User: The target is GTP cyclohydrolase 1 from Helicobacter pylori.

Target sequence: MENFFNQFFENIGEDKNREGLKETPKRVQELWKFLYKGYKEDPRVALKSAYFQGVCDEMIVAQNIEFYSTCEHHLLPFLGNISLGYIPKEKIVGISAIAKLIEIYSKRLQIQERLTTQITETFDEIIEPRGVIVVCEAKHLCMSMQGVQKQNAIIKTSVLRGLFKKDPKTRAEFMQLLKS

Starting nanobody, numbered sequentially along the chain: EVQLVESGGGVVQPGGSLRLSCAASGFTDTLFIDYWYRQAAGIERELIASINSGGSKLYVDSVKGRFTISRDNSENTMYLQMNSLRAEDTGLYYCARRVVRERGNIKILRLSLEYWGQGTLVTVSS

Co-folded model of the target and the binder:
């Protein structure tokens, strides 16, 4: 890793021996352990250990769960909010488990569409709800930091399964709930 | 005791206008979605429009541009302004409320609508 950072500094025209850069390789390596720790965690295990039996005729919505991820195209951040709605069949999860699922997948190299899909499919597989919908709204710094800057652009992705896919009324009610 | 009471129905000619009201009383919850449904003879109730406690609105395609849903939070009253009425708009109009329970980032609501008014009749005839 030391040689990687030395080559990087030289390639961009910096002085690798400048005092302000002496600790940068170490700080970046520690930051990467945190930013990409989702590769070392199994989201299925996290969910399996965090649900309980419950039956209800209710829609449960975890709204505006903050997330931070890294775009695989340029290694630049994208960040925003994820909301998850589901209608339980036999299994109910708490918000901490939903937040953990989001954290595991977001702390990887990602594209927003895949992030949204992975959260939805893993939740659907493990919790087996009557339906699940996931909406991701994010700002991409690659759009802001490259020559064509679109600082206020928000990219939305959604993936839905079960009743949310089959029943437009259920989908509309979830979307109405998000706007309150 | 919670209650929803509709008013404002009546007989009107095609192309005419009516304004329906739905007064809510006894509710303590601050998050909710209010709905207008209508029921023509021999048909199931159909959703027309909704408005949540934050003012966000939704309309079905058949009434877009003709109907306007609104609410007065100080009066705890929802309205449906119906313009350019057609014979197909004839029916019994109901308001309904879905209460949303909130704990932090979690919102919970029942799938079935629990609270309904009695209905107010709208007849569009020449």
């Amino acid at each position: 890793m030391e040689n990687f950072f030395n080559q990087f500094f030289e390639n961009i025209g910096e002085d690798k021996n400048r005092e302000g850069l002496k600790e940068t390789p170490k700080r970046v390596q520690e930051l990467w352990k945190f930013l990409y720790k989702g590769y070392k965690e199994d989201p299925r295990v996290a969910l399996k250990s965090a649900y309980f039996q419950g039956v209800c005729d209710e829609m449960i919505v975890a709204q505006n769960i903050e997330f931070y991820s890294t775009c695989e195209h340029h290694l630049l951040p994208f960040l925003g909010n994820i909301s998850l709605g589901y209608i339980p069949k036999e299994k109910i999860v708490g918000i901490s488990a939903i937040a953990k699922l989001i954290e595991i997948y977001s702390k990887r190299l990602q594209i927003q569409e895949r992030l949204t899909t992975q959260i939805t499919e893993t939740f659907d597989e493990i919790i087996e709800p009557r339906g699940v919908i996931v909406v991701c709204e994010a700002k991409h710094l690659c759009m802001s930091m490259q020559g064509v800057q679109k600082q206020n652009a928000i990219i939305k992705t959604s993936v839905l399964r079960g009743l949310f896919k089959k029943d437009p009324k259920t989908r509309a009610e979830f979307m109405q709930l998000l706007k309150s | 005791e919670v209650q929803l009471v509709e008013s404002g129905g009546g007989v009107v000619q095609p192309g005419g206008s009516l304004r329906l009201s739905c007064a809510a009383s006894g509710f303590t919850d601050t998050l909710f979605i209010d709905y207008w449904y209508r029921q023509a003879a021999g048909i199931e109730r159909e959703l027309i429009a909704s408005i949540n406690s934050g003012g966000s609105k939704l309309y079905v395609d058949s009434v877009k541009g003709r109907f306007t849903i609104s609410r007065d939070n100080s009066e705890n009253t929802m309205y449906l302004q119906m313009n350019s009425l057609r014979a197909e708009d004839t029916g019994l109009y109901y308001c309904a409320r879905r209460v949303v329970r909130e704990r932090g980032n979690i919102k919970i609501l029942r799938l079935s609508l629990e609270y309904w008014g009695q209905g107010t009749l709208v007849t569009v005839s020449s």

Expert: Every structure and outcome here is predicted rather than measured.

User: Consider N52H+N105Y in the binder. Does it raise, lower or preserve predicted binding?

Expert: Preserves it, so the starting design remains the current lead. In CDR2, Asn52 hydrogen-bonds to the backbone of target Gln176, whereas histidine bonds to Ser180. In CDR3, Tyr105 keeps the backbone pairing with target Gln63 but loses a second bond there and the contact with Ile95.

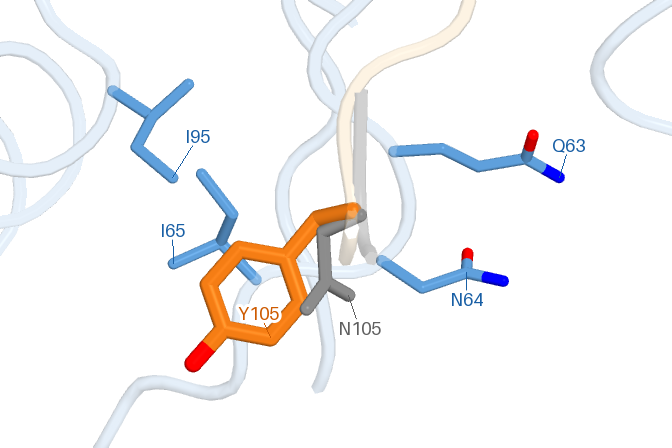
N105Y beside target Gln63, Asn64, Ile65 and Ile95, with the old side chain gray, the new one orange and target residues blue. Here and below, any dashes link polar atoms that lie close in one sampled model; the text follows the consensus of the predictions, so the two can differ.

User: Does K107Y push predicted affinity up or down?

Expert: Down. Lys107 in CDR3 hydrogen-bonds to target Gln63, Ser180 and the Leu177 backbone, while its own backbone pairs with Val61. The tyrosine variant has no reliable placement, perhaps because a rigid ring fits poorly here.

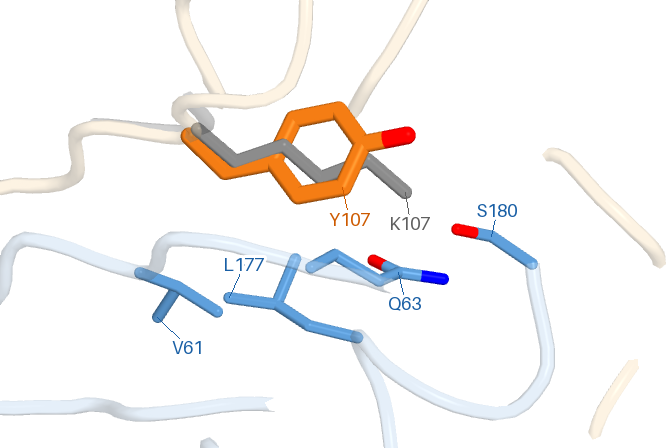
K107Y near target Val61, Gln63, Leu177 and Ser180.

User: Where does K107A+R110S land relative to the current lead?

Expert: On par, as modelled. Ala107 loses lysine's side-chain bonds but still pairs with target Val61 and touches Leu177. Binder Glu102 gains a bond to target Gln63, which may compensate. Position 110 only grazes the target either way.

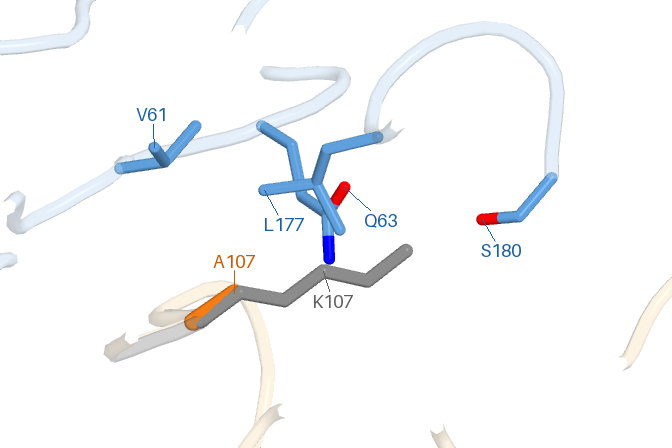
K107A near target Val61, Gln63, Leu177 and Ser180.

User: Consider R110S+L111W. What happens to predicted binding?

Expert: It falls sharply. Leu111 in CDR3 nestles among target Asp57, Glu58, Met59 and Ile87, and the variant cannot be placed confidently. Since R110S is tolerated in the previous round, tryptophan's bulk is the likelier cause, though it isn't tested alone.

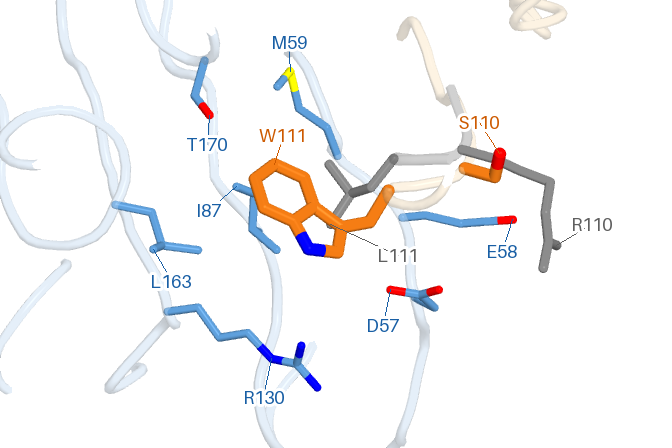
R110S+L111W with target residues including Asp57, Glu58, Met59 and Ile87.

User: Would R98Y+L109I move expected affinity up or down?

Expert: Far down. In CDR3, Arg98 forms a salt bridge with target Glu173, while Leu109 pairs with the backbone of target Met59 and rests against Met59 and Leu177. No dependable complex emerges after the swaps. The lost charge, the altered branching or both could be responsible.

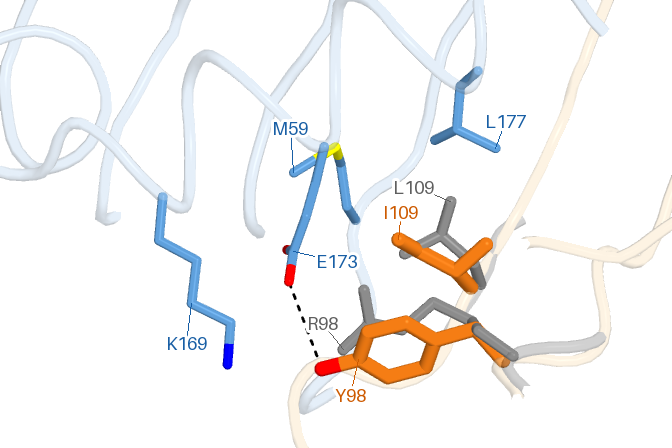
R98Y+L109I near target Met59, Lys169, Glu173 and Leu177.

User: How does R110N rank against the current lead?

Expert: About level in the predictions. Arginine and asparagine both merely brush target Asp57 and Glu58, so the positive charge seems to add little despite these acidic neighbours.

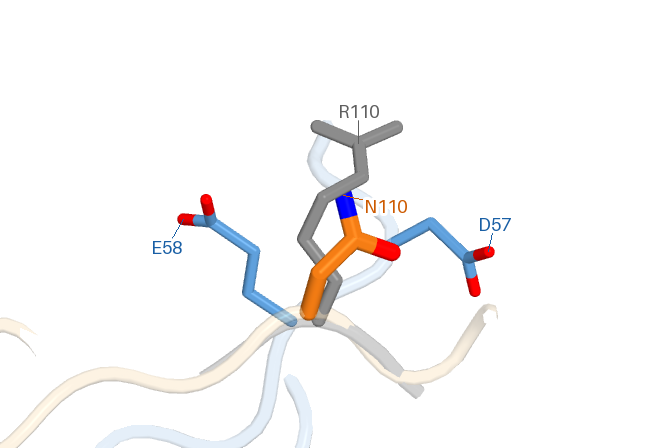
R110N beside target Asp57 and Glu58.

User: Take S50D. Does it raise, lower or preserve modelled binding?

Expert: Preserves it. Ser50 in CDR2 hardly reaches target Gln176. Aspartate hydrogen-bonds to it, and binder Ser56 gains a bond there too, while binder Asn105 loses its packing against target Ile95. The extra bonds bring no clear net benefit.

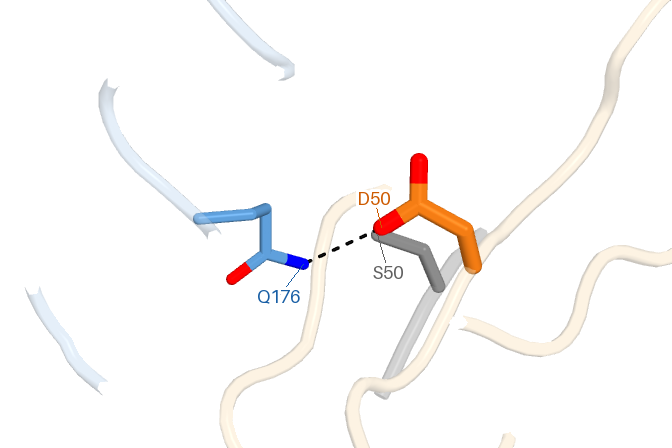
S50D beside target Gln176.

User: Which way does K107F push predicted affinity?

Expert: Down. Phenylalanine keeps the backbone pairing and lies against target Val61 and Gln63, but lysine's other bonds and its Leu177 contact disappear. Binder Asn105 also slips off target Ile95. With alanine tolerated alongside R110S, aromatic bulk seems a better explanation than lost bonds alone.

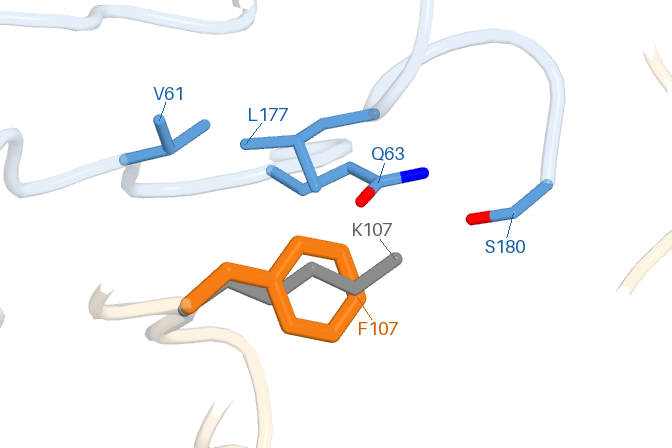
K107F near target Val61, Gln63, Leu177 and Ser180.

User: Where does N105T land?

Expert: On par with the current lead, by prediction. Asn105 bonds twice to the backbone of target Gln63 and touches Ile95, whereas threonine only skims them. Those contacts appear dispensable.

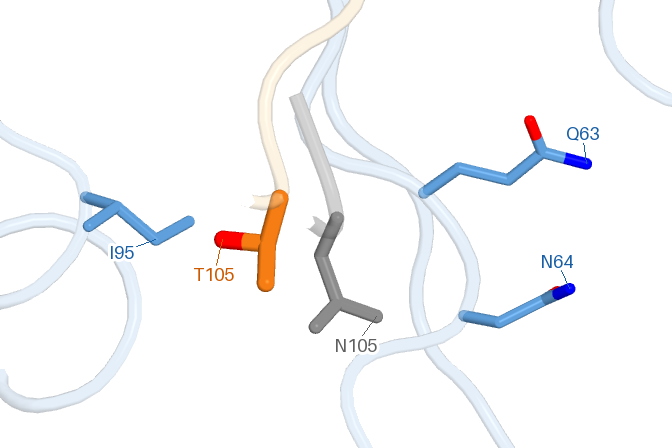
N105T near target Gln63, Asn64 and Ile95.

User: Consider V100M. Is binding expected to rise, fall or hold?

Expert: To fall steeply. Val100 in CDR3 sits against target Leu177, and the methionine variant finds no convincing position. The longer side chain may overfill a space suited to valine.

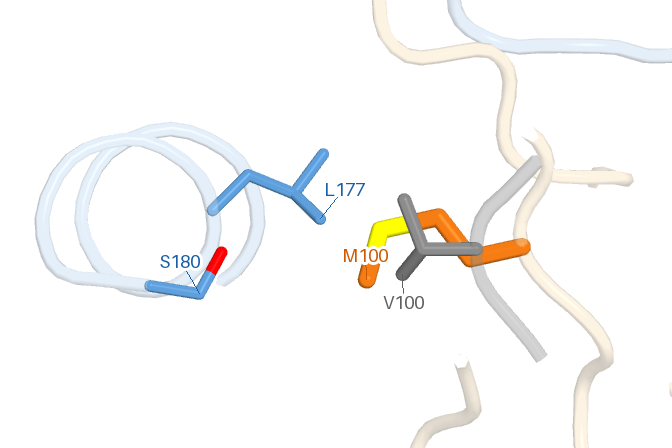
V100M beside target Leu177 and Ser180.

User: Does S56G send computed affinity up or down?

Expert: Up, making this variant the current lead. Gly56 in CDR2 keeps the backbone bond to target Gln176 and gives up serine's packing against Lys179. The backbone of binder Lys57 now bonds to that target lysine, suggesting that glycine lets the loop settle differently.

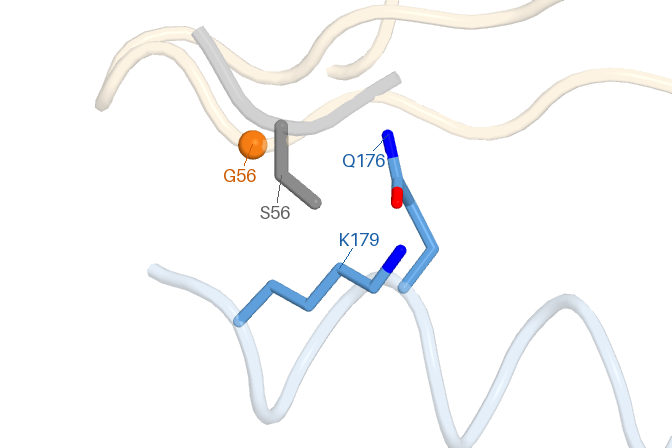
S56G beside target Gln176 and Lys179.

User: Where does adding I108V land relative to the current lead?

Expert: On par in the predictions, so it isn't kept. Both side chains at this CDR3 position lie against target Glu58 and Ile60, and isoleucine's extra carbon seems unnecessary.

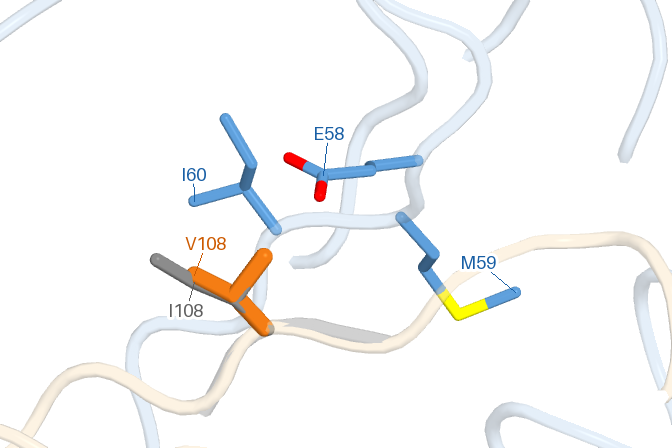
I108V near target Glu58, Met59 and Ile60.

User: Take L58D+I108N. What does it do to predicted binding?

Expert: Lowers it greatly. Binder Leu58 in CDR2 contacts target Gln176 and Lys179, while Ile108 covers target Glu58 and Ile60. With both made polar, no reliable arrangement is found. Lost hydrophobic packing is a plausible reason, but neither swap can be singled out.

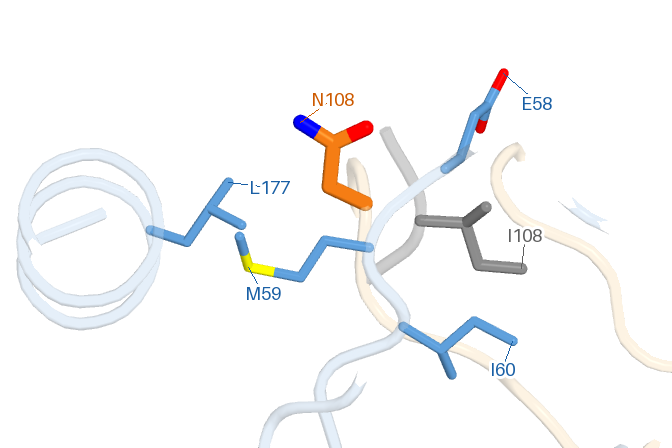
I108N near target Glu58, Met59, Ile60 and Leu177.

User: Does L111H push modelled affinity up or down?

Expert: Far down. Histidine retains the backbone bond to target Asp57 and contact with Asp57 and Ile87, but loses Glu58 and Met59. Binder Tyr35 also stops packing against target Glu173. A polar ring apparently suits this partly greasy patch poorly.

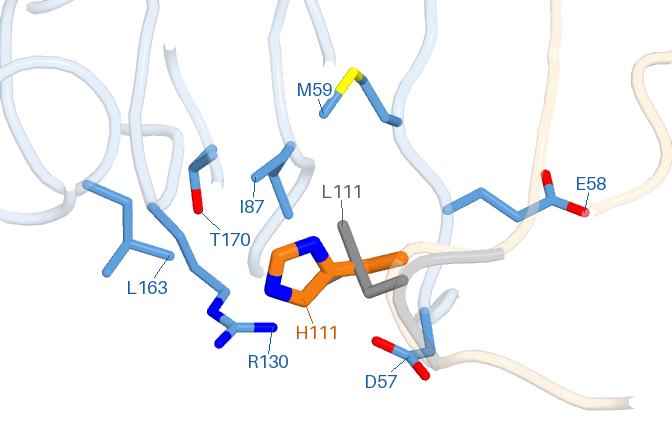
L111H with target residues including Asp57, Glu58, Met59 and Ile87.

User: Where does L111I stand against the current lead?

Expert: Above it, as predicted, and the swap is carried forward with S56G. Isoleucine keeps leucine's backbone bond and packing partners. Elsewhere, binder Tyr37 and Asn52 gain bonds to target Lys169 and Gln176 respectively, and binder Leu58 reaches target Ala172, although Leu109 loses its packing against target Met59 and Leu177. The different branching may shift how the whole nanobody sits.

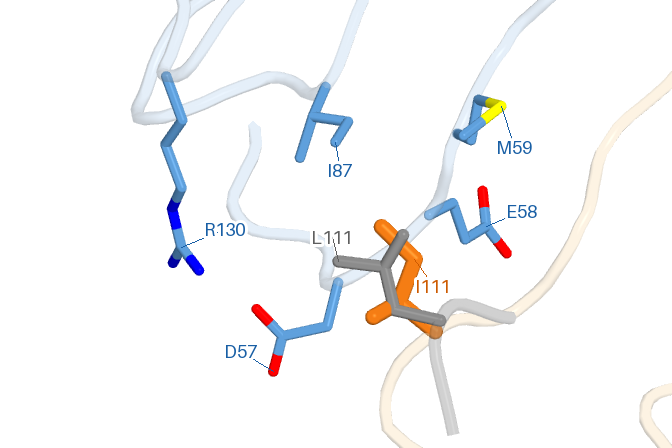
L111I with target residues including Asp57, Glu58, Met59 and Ile87.

User: Consider L58Y+R98K. Does it raise, lower or preserve predicted binding?

Expert: Raises it, and both swaps join the current lead. Tyr58 stays against target Ala172 but leaves Gln176. Lys98 keeps the salt bridge to target Glu173 without arginine's close approach to the positive Lys169, which may ease repulsion. Binder Leu47 and Leu109 gain packing against target Lys169 and Leu177 respectively, while Asn52 loses a bond to target Gln176 and Ser112 draws back from target Asp57. Neither swap can take the credit alone.

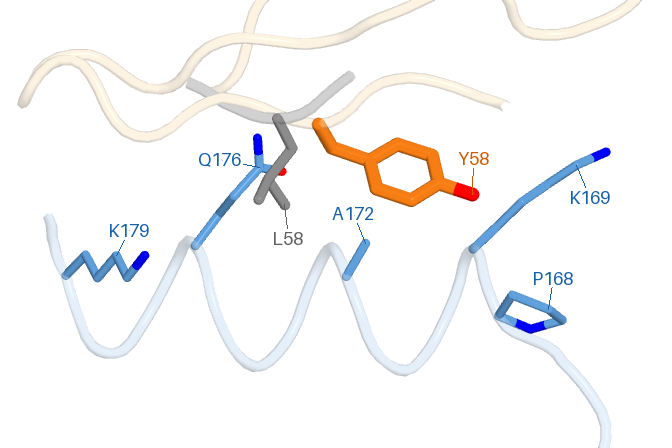
L58Y with target residues including Lys169, Ala172 and Gln176.

User: Which way does S112I move expected affinity?

Expert: Sharply down. Ser112 in CDR3 only grazes target Asp57, yet the isoleucine variant has no trustworthy placement. The contacts don't explain so large a loss.

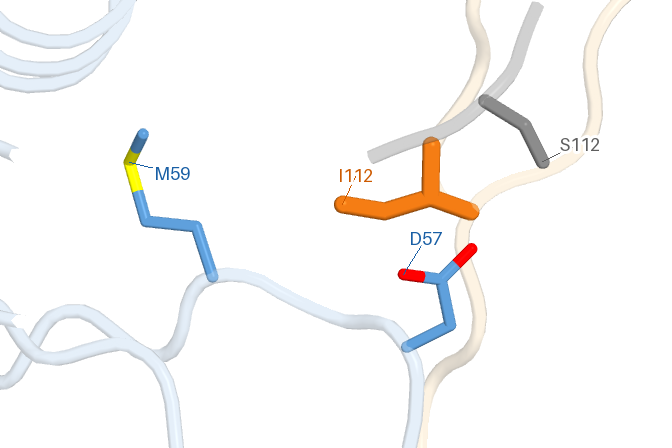
S112I laid onto the earlier design's pose, beside target Asp57 and Met59.

User: Where does N52H alone land relative to the current lead?

Expert: Level in the predictions, so Asn52 stays. Histidine still touches target Gln176 but trades the bond to its backbone for bonding and packing with Ser180. Binder Asn105 also loses a bond to the backbone of target Asn64. The changes seem to balance.

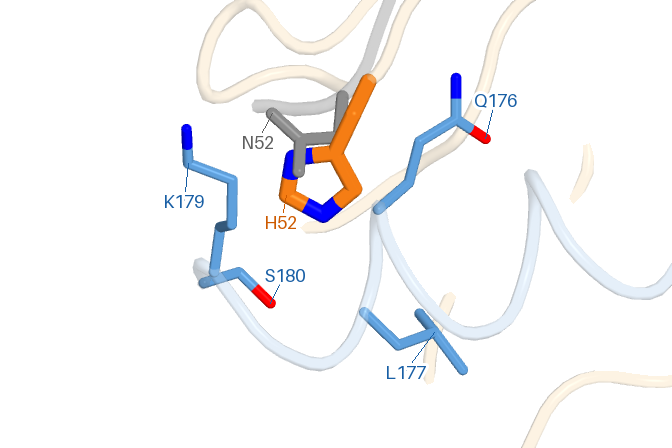
N52H near target Gln176, Leu177, Lys179 and Ser180.

User: Which design ranks highest overall?

Expert: The one carrying S56G+L58Y+R98K+L111I. Its predicted binding is far better than the starting design's, and its interface is modelled with confidence.

Its sequence: EVQLVESGGGVVQPGGSLRLSCAASGFTDTLFIDYWYRQAAGIERELIASINSGGGKYYVDSVKGRFTISRDNSENTMYLQMNSLRAEDTGLYYCARKVVRERGNIKILRISLEYWGQGTLVTVSS

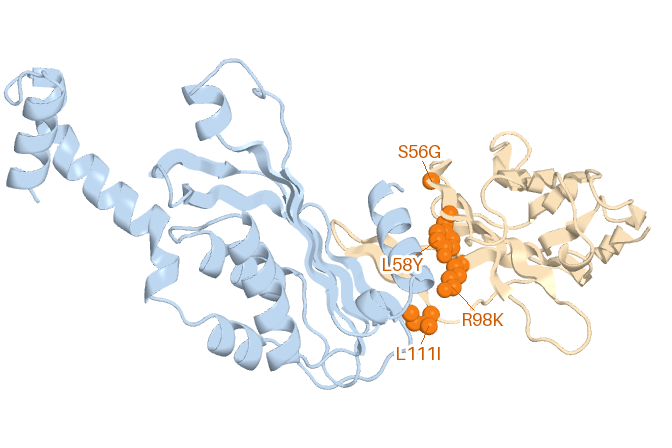
The whole final complex, with the target pale blue, the binder pale orange and side chains that differ from the start as orange spheres.

User: What does this target want from a binder?

Expert: The predictions favor a CDR3 that runs along the target's strand, with binder positions 105, 107, 109 and 111 pairing backbone to backbone with target Gln63, Val61, Met59 and Asp57. They prefer aliphatic side chains around this pairing: isoleucine at 111, isoleucine or valine at 108, and valine at 100, with Leu109 retained. Lysine suits 107, though alanine is tolerated in a paired swap.

Against the target's helix, they favor glycine at binder position 56, and Tyr58 together with Lys98, which meet target Ala172 and Glu173 respectively. Binder positions 50, 52, 105 and 110 accept the swaps tried without clear gain.

They disfavor aromatic rings at 107, histidine and probably tryptophan at 111, methionine at 100 and isoleucine at 112. They also argue against R98Y+L109I and against making 58 and 108 polar together.